The target is a GIY-YIG nuclease family protein from Bacteroidota.

Target sequence: MYFAYVIQCINFPDYFYKGHCENLEVRLKQHNSLKTKSNKHYAPFRIVYFEPFDTRDQAILKEKYWKTGAGRRYLQKILITVP

Starting antibody Fv, numbered sequentially along each chain: VH: QVQLVQSGAEVKKPGSSVKVSCKASGGSLYSYIVGWVRQAPGQGLEWVGSVLAILGIINYARKFQGRVTITADKSSNIAYMELTSLRFEDTAVYYCARAMFNYIIDDDGRIAGPLGVWGQGTTVTVSS VL: QSALTQPPSASGSPGQSVTISCTGTYNDIGNYNLVSWYQQHAGKVPKLMIFEVDRRPSGVPDRFSGSKSGNTASLTVSGLQAEDEADYYCSSPSDDDDPFVFGGGTKLTVL

Modelled complex:
Amino acid sequence: MYFAYVIQCINFPDYFYKGHCENLEVRLKQHNSLKTKSNKHYAPFRIVYFEPFDTRDQAILKEKYWKTGAGRRYLQKILITVP
Amino acid sequence: QVQLVQSGAEVKKPGSSVKVSCKASGGSLYSYIVGWVRQAPGQGLEWVGSVLAILGIINYARKFQGRVTITADKSSNIAYMELTSLRFEDTAVYYCARAMFNYIIDDDGRIAGPLGVWGQGTTVTVSS
Amino acid sequence: QSALTQPPSASGSPGQSVTISCTGTYNDIGNYNLVSWYQQHAGKVPKLMIFEVDRRPSGVPDRFSGSKSGNTASLTVSGLQAEDEADYYCSSPSDDDDPFVFGGGTKLTVL
């Protein structure tokens, strides 16, 4: 089971990150445990959206779609009301 | 294609409890929001609660808070809804449904998703 | 009970268009672009017809369309057919006590 996911920076709600993984909880902890000077401004994050997939390639394709202009517009439409 | 099969009809007395099961085949429940929705005779749809087991998130409708417990078992691919202290007005068809997408709509853990796959329903009749 | 208000009934003749409204508040329909619509024939389970305001699941004909303006969502059924006779329910996330709410339902009659 693989996942394509979207996380939002809690302290800067306009900052979103799109990725894929095999374990959502582990991956979120990795994002939140990175404590460099640049990461202090962006951690912590929360999951706001995800889709499960049977294959890694499907999850990668969904992540790539979200990084296109059309994919960004889709996410902005569904996430516009999330703080 | 995922299918949801629910446990059979129940006749219960007031003050008792009922536990309805919802088994998925052809897909996982663990990684999707599973919602529980009931419908009393001649009435509309009423949301009871939802679970997103992979993140350990459960939401209950305020009306049922304290009387309902929703769980999911990863290994069996079964979700459960238990309703206690049954009343005559709890007579309804109880549906489980799996969301197409998983939205976590705020940092308090409110979950939502469009309910794309529905179980056949479980009739619960509360009578003395 | 329901935070979303629908008319109790609607009707149209075959081939016409019918619009069913779903009115909430800023805290639900106004704030979220996550309105869904469900069709339920008598004695049957509900079926998802529209999600995310205006999207159709695979297999739902394009004569079913959705929209929203402010705090009101709408389901439009064009080219009305006899099999469209059913109950229709809207739903939305909400910032209120319940994070998810249904409308009260609309019985659509095909004349």

All structures and outcomes here are computed, not measured in an assay.

The first trial makes the heavy-chain edit F101H in CDR-H3, where phenylalanine rests against Tyr49 and Glu51 of a target strand. The edit is predicted to render the binder more potent, and the variant becomes the current lead. Histidine stays against Tyr49 and adds a hydrogen bond to it, while the backbone of light-chain Glu52 gains one to target Lys77. A ring that can both pack and hydrogen-bond probably suits the neighboring tyrosine.

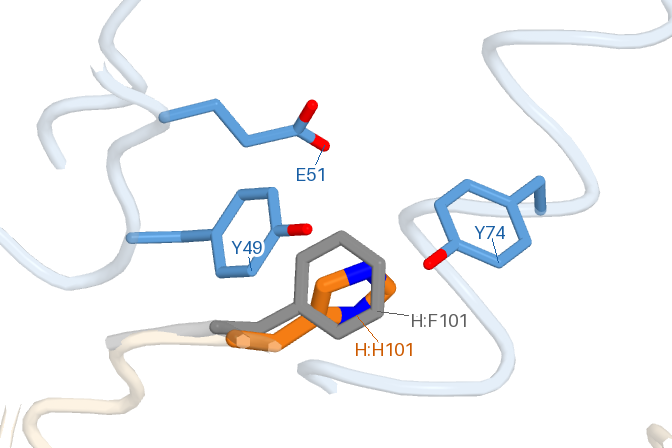
Heavy-chain F101H, with the old side chain in gray, the new one in orange and target Tyr49, Glu51 and Tyr74 in blue. In every panel, a dashed line is a polar contact in that particular model; the description keeps to bonds found in a majority of the models.

Heavy-chain L52P replaces a CDR-H2 leucine that lies against target Phe50. Against the current lead, it loses on predicted binding by a wide margin. Proline makes no lasting contact, although heavy-chain Leu55 now reaches Phe50. The leucine's nonpolar reach is gone, and proline may also distort the loop.

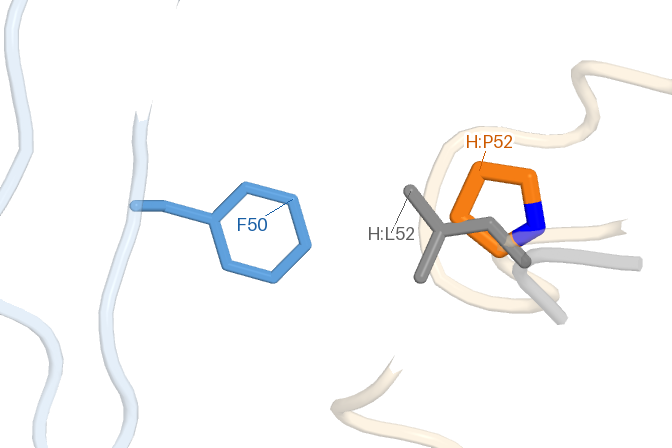
Heavy-chain L52P beside target Phe50.

The next trial pairs heavy-chain Y32S with light-chain R55K. The CDR-H1 tyrosine touches target Pro52, and the CDR-L2 arginine hydrogen-bonds to target Tyr74. Following these edits, the binder is expected to bind far less tightly. No reliable placement on the target emerges. Losing an aromatic ring against proline is a plausible cause, but the two edits cannot be separated.

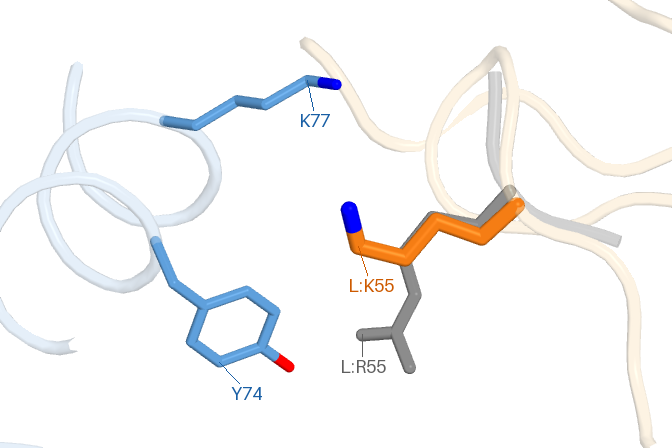
Light-chain R55K near target Tyr74 and Lys77.

Light-chain Y26L changes a CDR-L1 residue that has no persistent contact with the target. The prediction flags it as probably neutral for affinity, and it is not kept. Leucine also stays clear of the target. Light-chain Asn31 loses touch with target Thr81, which suggests that this contact contributes little.

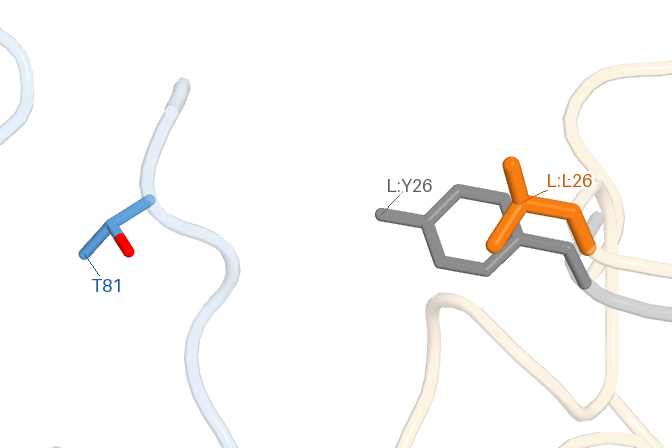
Light-chain Y26L, shown with target Thr81.

Light-chain D54Y replaces the CDR-L2 aspartate that forms a salt bridge with Lys77 on a target helix. Predicted binding trails that of the current lead. Tyrosine hydrogen-bonds to the lysine, but the backbone bond from light-chain Glu52 to the same residue disappears. A neutral hydroxyl is probably a poor substitute for a carboxylate beside this positive charge.

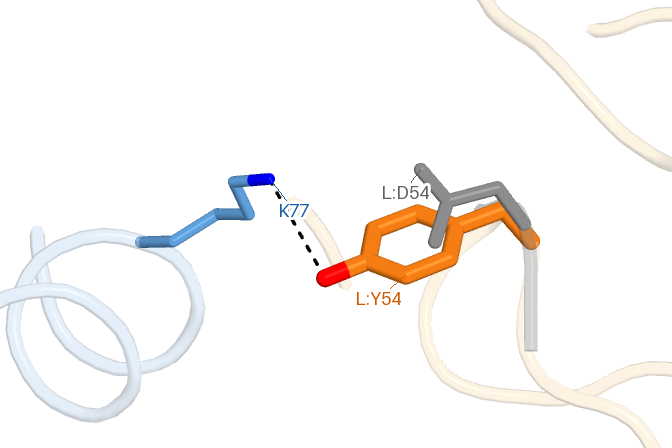
Light-chain D54Y beside target Lys77.

Heavy-chain S31M, at a CDR-H1 serine touching target Pro52, comes together with light-chain R55M, at the arginine bonded to target Tyr74. The variant is expected to bind on par with the current lead, which stays in place. The heavy-chain methionine spreads over target Met1, Phe3 and Pro52, while the light-chain one gives up the hydrogen bond and only grazes Lys77. Either both changes matter little or they offset each other.

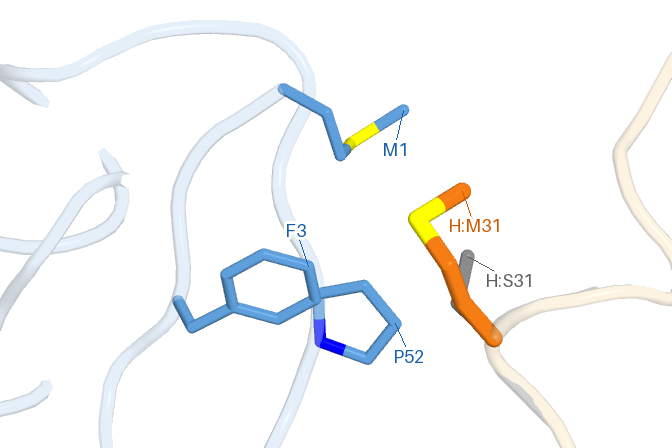
Heavy-chain S31M with target Met1, Phe3 and Pro52.

Heavy-chain I104Y is combined with light-chain D54Y, again at the partner of target Lys77. The CDR-H3 isoleucine sits against target Ile47, Val48 and Phe50, and its backbone hydrogen-bonds to Arg46 and Val48. The pair is predicted to render the binder far less potent, and the complex cannot be modelled with confidence. D54Y alone was less damaging, so tyrosine at 104 probably adds to the harm, perhaps by crowding the loop away from the strand.

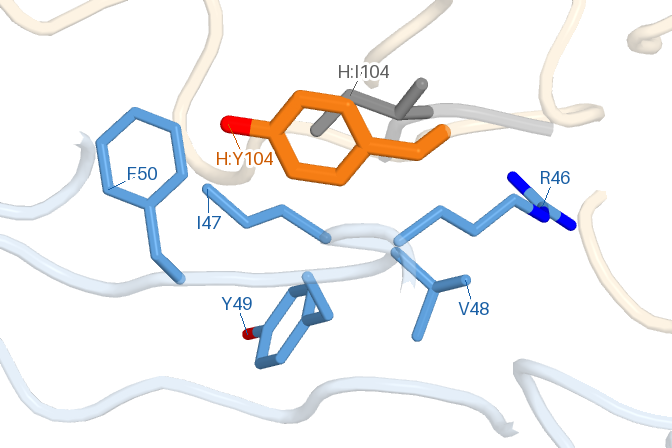
Heavy-chain I104Y laid onto the earlier design's pose, with target Arg46 through Phe50.

Heavy-chain L55N alters a CDR-H2 leucine that, in the current lead, touches Leu24 on a target helix. It loses heavily on computed binding, and no dependable pose is found. Asparagine is close to leucine in size but polar, so this spot appears to need a hydrophobic side chain.

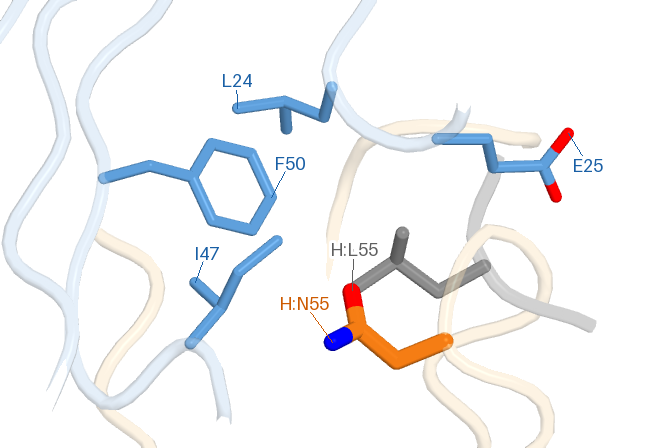
Heavy-chain L55N with target Leu24, Glu25, Ile47 and Phe50.

Light-chain N31R changes the CDR-L1 asparagine that rests on Thr81, near the target's C-terminus. Following this edit, the binder is predicted to bind more tightly, and the variant becomes the current lead. Arginine only brushes target Ile80, while the backbone of heavy-chain Ile105 gains a hydrogen bond to target Arg46. The arginine's own contacts do not explain the gain.

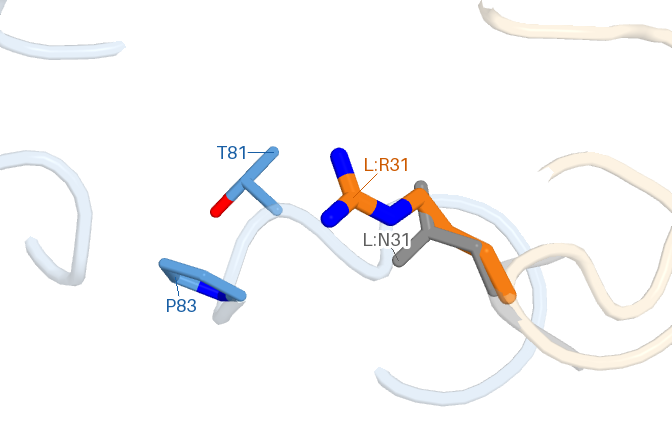
Light-chain N31R near target Thr81 and Pro83.

Two heavy-chain edits follow, I54L in CDR-H2 and N102P in CDR-H3. The isoleucine contacts target Phe3 and Phe50, and the asparagine contacts Phe50. The prediction flags a possible affinity loss. Both replacements keep those partners, although heavy-chain Ser31 leaves target Pro52. Proline lacks the backbone NH that can pair with a strand, and leucine branches differently from isoleucine, so either could be responsible.

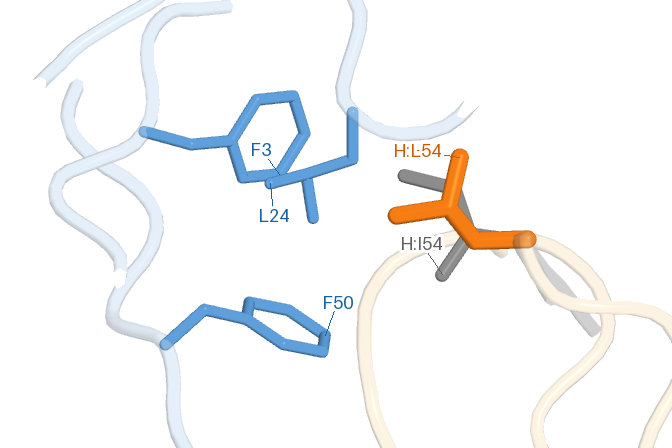
Heavy-chain I54L with target Phe3, Leu24 and Phe50.

Light-chain R55L replaces the arginine that hydrogen-bonds to target Tyr74. Computed binding surpasses that of the current lead, and the edit is carried forward. Leucine makes only glancing contact with Tyr74 and Lys77, and heavy-chain Ile105 loses its bond to target Arg46. Removing a positive charge near Lys77 may help. That would fit the very poor variant containing R55K, though the methionine variant only tied, and both carried a second edit.

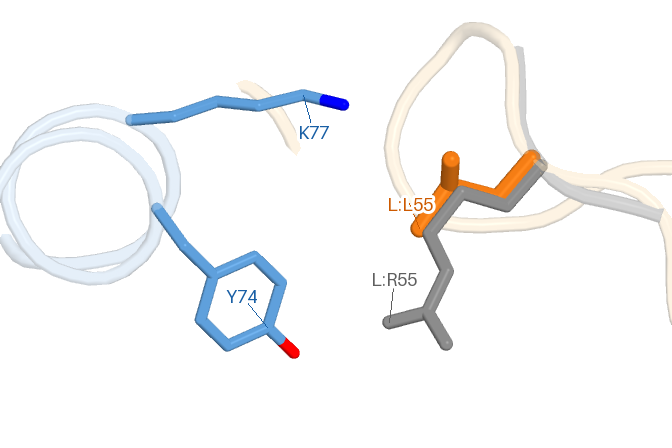
Light-chain R55L near target Tyr74 and Lys77.

Heavy-chain I54R changes the isoleucine lying against target Phe3 and Phe50. The variant is predicted to show weaker binding than the current lead. Arginine keeps Phe3 but loses Phe50, which heavy-chain Leu55 now touches. A long, charged side chain probably fits these aromatic rings less well than a compact hydrophobic one.

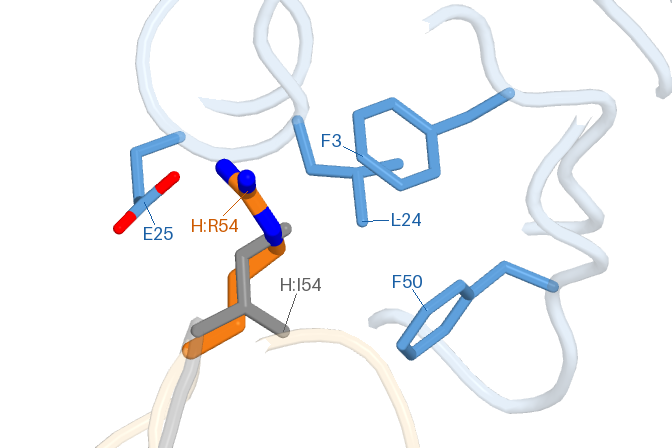
Heavy-chain I54R with target Phe3, Leu24, Glu25 and Phe50.

Heavy-chain S31T adds a methyl group to the serine beside target Pro52. The edit is predicted to leave the binder neither more nor less potent, and serine stays. Threonine reaches target Phe3 as well as Pro52. As with methionine at this position, wider contact brings no evident benefit.

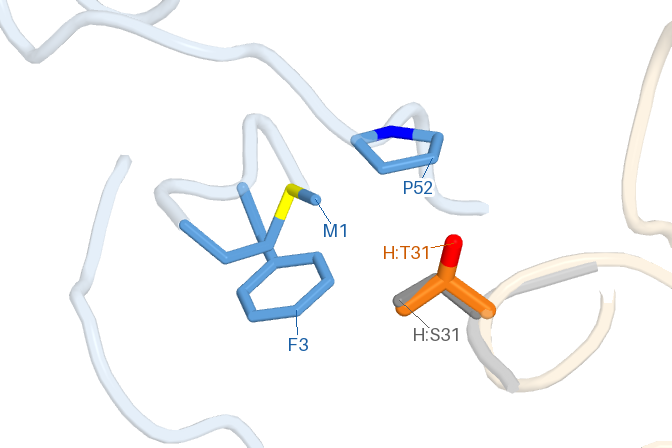
Heavy-chain S31T with target Met1, Phe3 and Pro52.

Light-chain E52W replaces a CDR-L2 glutamate that hydrogen-bonds to target Tyr74, lies against Tyr74 and Ile78, and bonds to Lys77 through its backbone. Against the current lead, it loses badly on modelled binding. Tryptophan keeps the packing and the backbone bond and also reaches target Tyr49, but the Tyr74 hydrogen bond is lost and the binder shifts on the target. The ring is probably too bulky, and it removes a negative charge near Lys77.

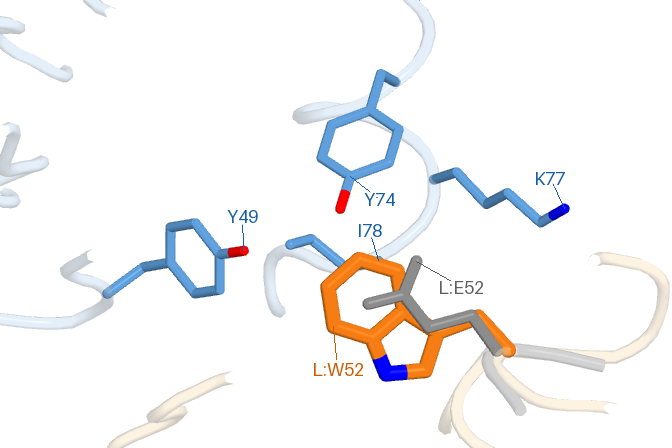
Light-chain E52W with target Tyr49, Tyr74, Lys77 and Ile78.

Heavy-chain N102Y puts an aromatic ring in place of the asparagine against target Phe50. Following this edit, the binder is expected to bind much less tightly. The model finds no convincing arrangement of the complex, perhaps because there is no room for the ring where CDR-H3 runs along the strand.

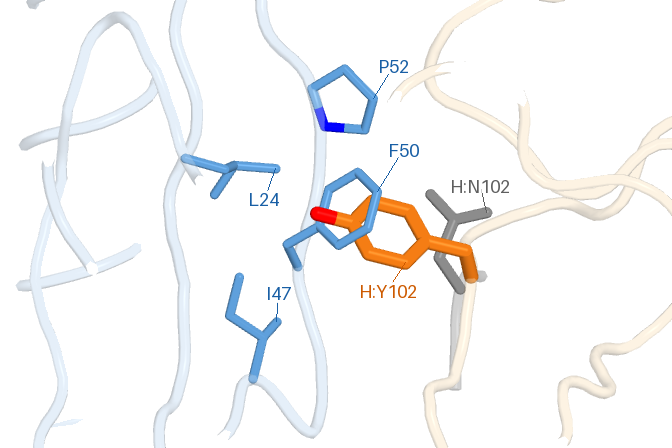
Heavy-chain N102Y laid onto the earlier design's pose, with target Leu24, Ile47, Phe50 and Pro52.

Heavy-chain N102D turns the amide of the same asparagine, next to target Phe50, into a carboxylate. The prediction flags a large possible affinity loss, again without a trustworthy pose. Aspartate matches asparagine in size, so bulk cannot be the only constraint. This position seems to favor a small, neutral side chain that can donate a hydrogen bond.

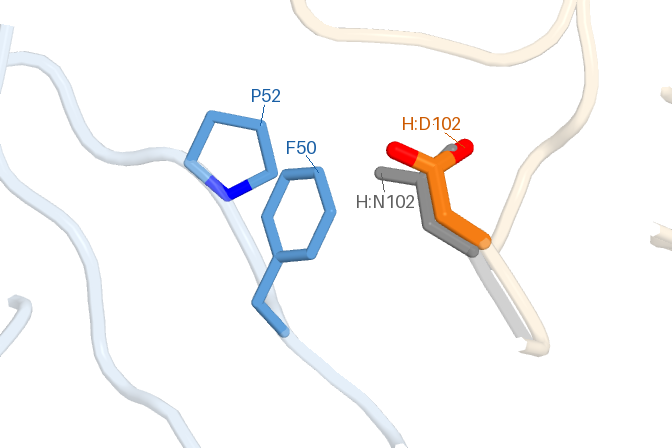
Heavy-chain N102D laid onto the earlier design's pose, with target Phe50 and Pro52.

Heavy-chain Y103N and D106G are made together in CDR-H3. The tyrosine rests on target Tyr49, and the aspartate's backbone hydrogen-bonds to target Arg46. Predicted binding surpasses that of the current lead, and both edits are kept. The new residues preserve those contacts. Heavy-chain Asn102 gains a backbone-to-backbone bond with target Phe50, heavy-chain His101 reaches target Glu51, and heavy-chain Leu55 reaches Phe50, while heavy-chain Ile104 loses its bond to Arg46. Smaller side chains may let the loop settle along the strand, but neither edit can be credited alone.

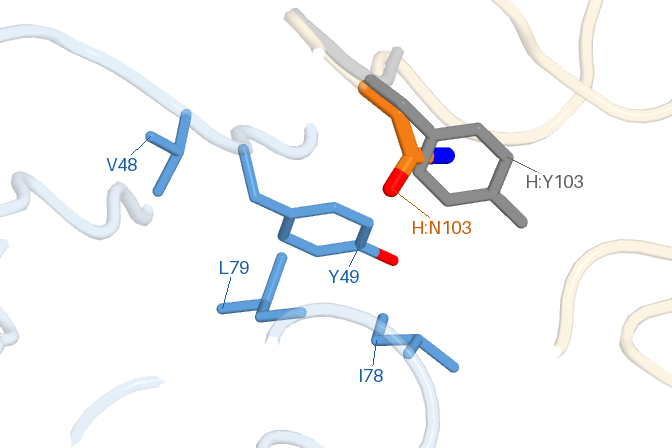
Heavy-chain Y103N with target Val48, Tyr49, Ile78 and Leu79.

Heavy-chain S31T is then paired with heavy-chain N103G. The serine now touches target Phe3 and Pro52, and the asparagine touches target Tyr49. The variant is expected to show far weaker binding than the current lead. Threonine keeps the serine's contacts, but glycine only skims target Val48 and Tyr49. Heavy-chain Asn102 loses its backbone pairing with Phe50, and the pairing with Val48 passes from heavy-chain Ile104 to Ile105. Since S31T alone was neutral earlier, glycine is the likelier cause, apparently letting the loop slip out of register.

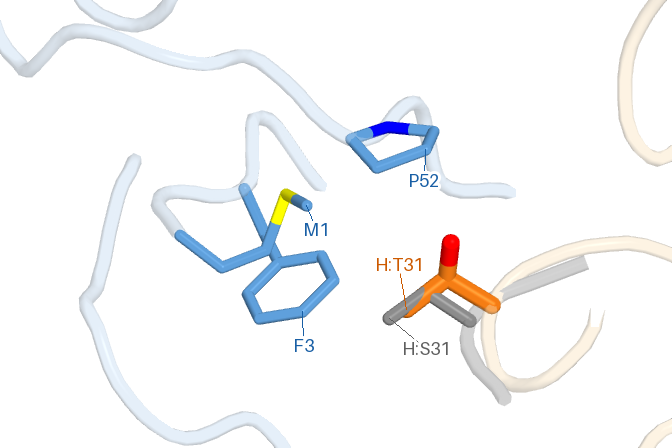
Heavy-chain S31T beside target Met1, Phe3 and Pro52.

The best design overall carries heavy-chain F101H, Y103N and D106G with light-chain N31R and R55L. It has a confidently modelled interface and is predicted to bind far better than the starting antibody.

Final sequence: VH: QVQLVQSGAEVKKPGSSVKVSCKASGGSLYSYIVGWVRQAPGQGLEWVGSVLAILGIINYARKFQGRVTITADKSSNIAYMELTSLRFEDTAVYYCARAMHNNIIGDDGRIAGPLGVWGQGTTVTVSS VL: QSALTQPPSASGSPGQSVTISCTGTYNDIGRYNLVSWYQQHAGKVPKLMIFEVDLRPSGVPDRFSGSKSGNTASLTVSGLQAEDEADYYCSSPSDDDDPFVFGGGTKLTVL

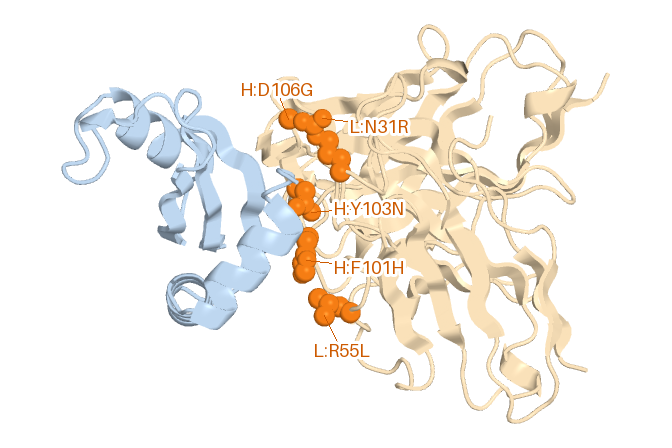
The final complex, with the target in pale blue, the binder in pale orange and the side chains that differ from the start as orange spheres.

The predictions favor a binder whose CDR-H3 pairs backbone to backbone with target Val48 and Phe50. Along that strand, the preferred heavy-chain residues are histidine at 101 to hydrogen-bond with target Tyr49, asparagine at 102, a modest side chain at 103 and isoleucine at 104. Tyrosine or aspartate at 102 is disfavored, as probably are glycine at 103 and a large ring at 104.

The nonpolar patch of target Phe3, Leu24 and Phe50 is best met by aliphatic side chains at heavy-chain 52, 54 and 55, where proline, arginine and asparagine respectively weaken predicted binding. Heavy-chain Tyr32 is probably worth keeping against target Pro52, whereas enlarging heavy-chain Ser31 shows no benefit.

At the target helix bearing Tyr74, Lys77 and Ile78, the predictions favor acidic residues at light-chain 52 and 54 over bulky aromatics, and leucine over arginine at light-chain 55. Arginine is preferred to asparagine at light-chain 31, for reasons the contacts leave open. Across the interface, preserving strand pairing, hydrophobic fit and charge complementarity appears to matter more than adding contacts.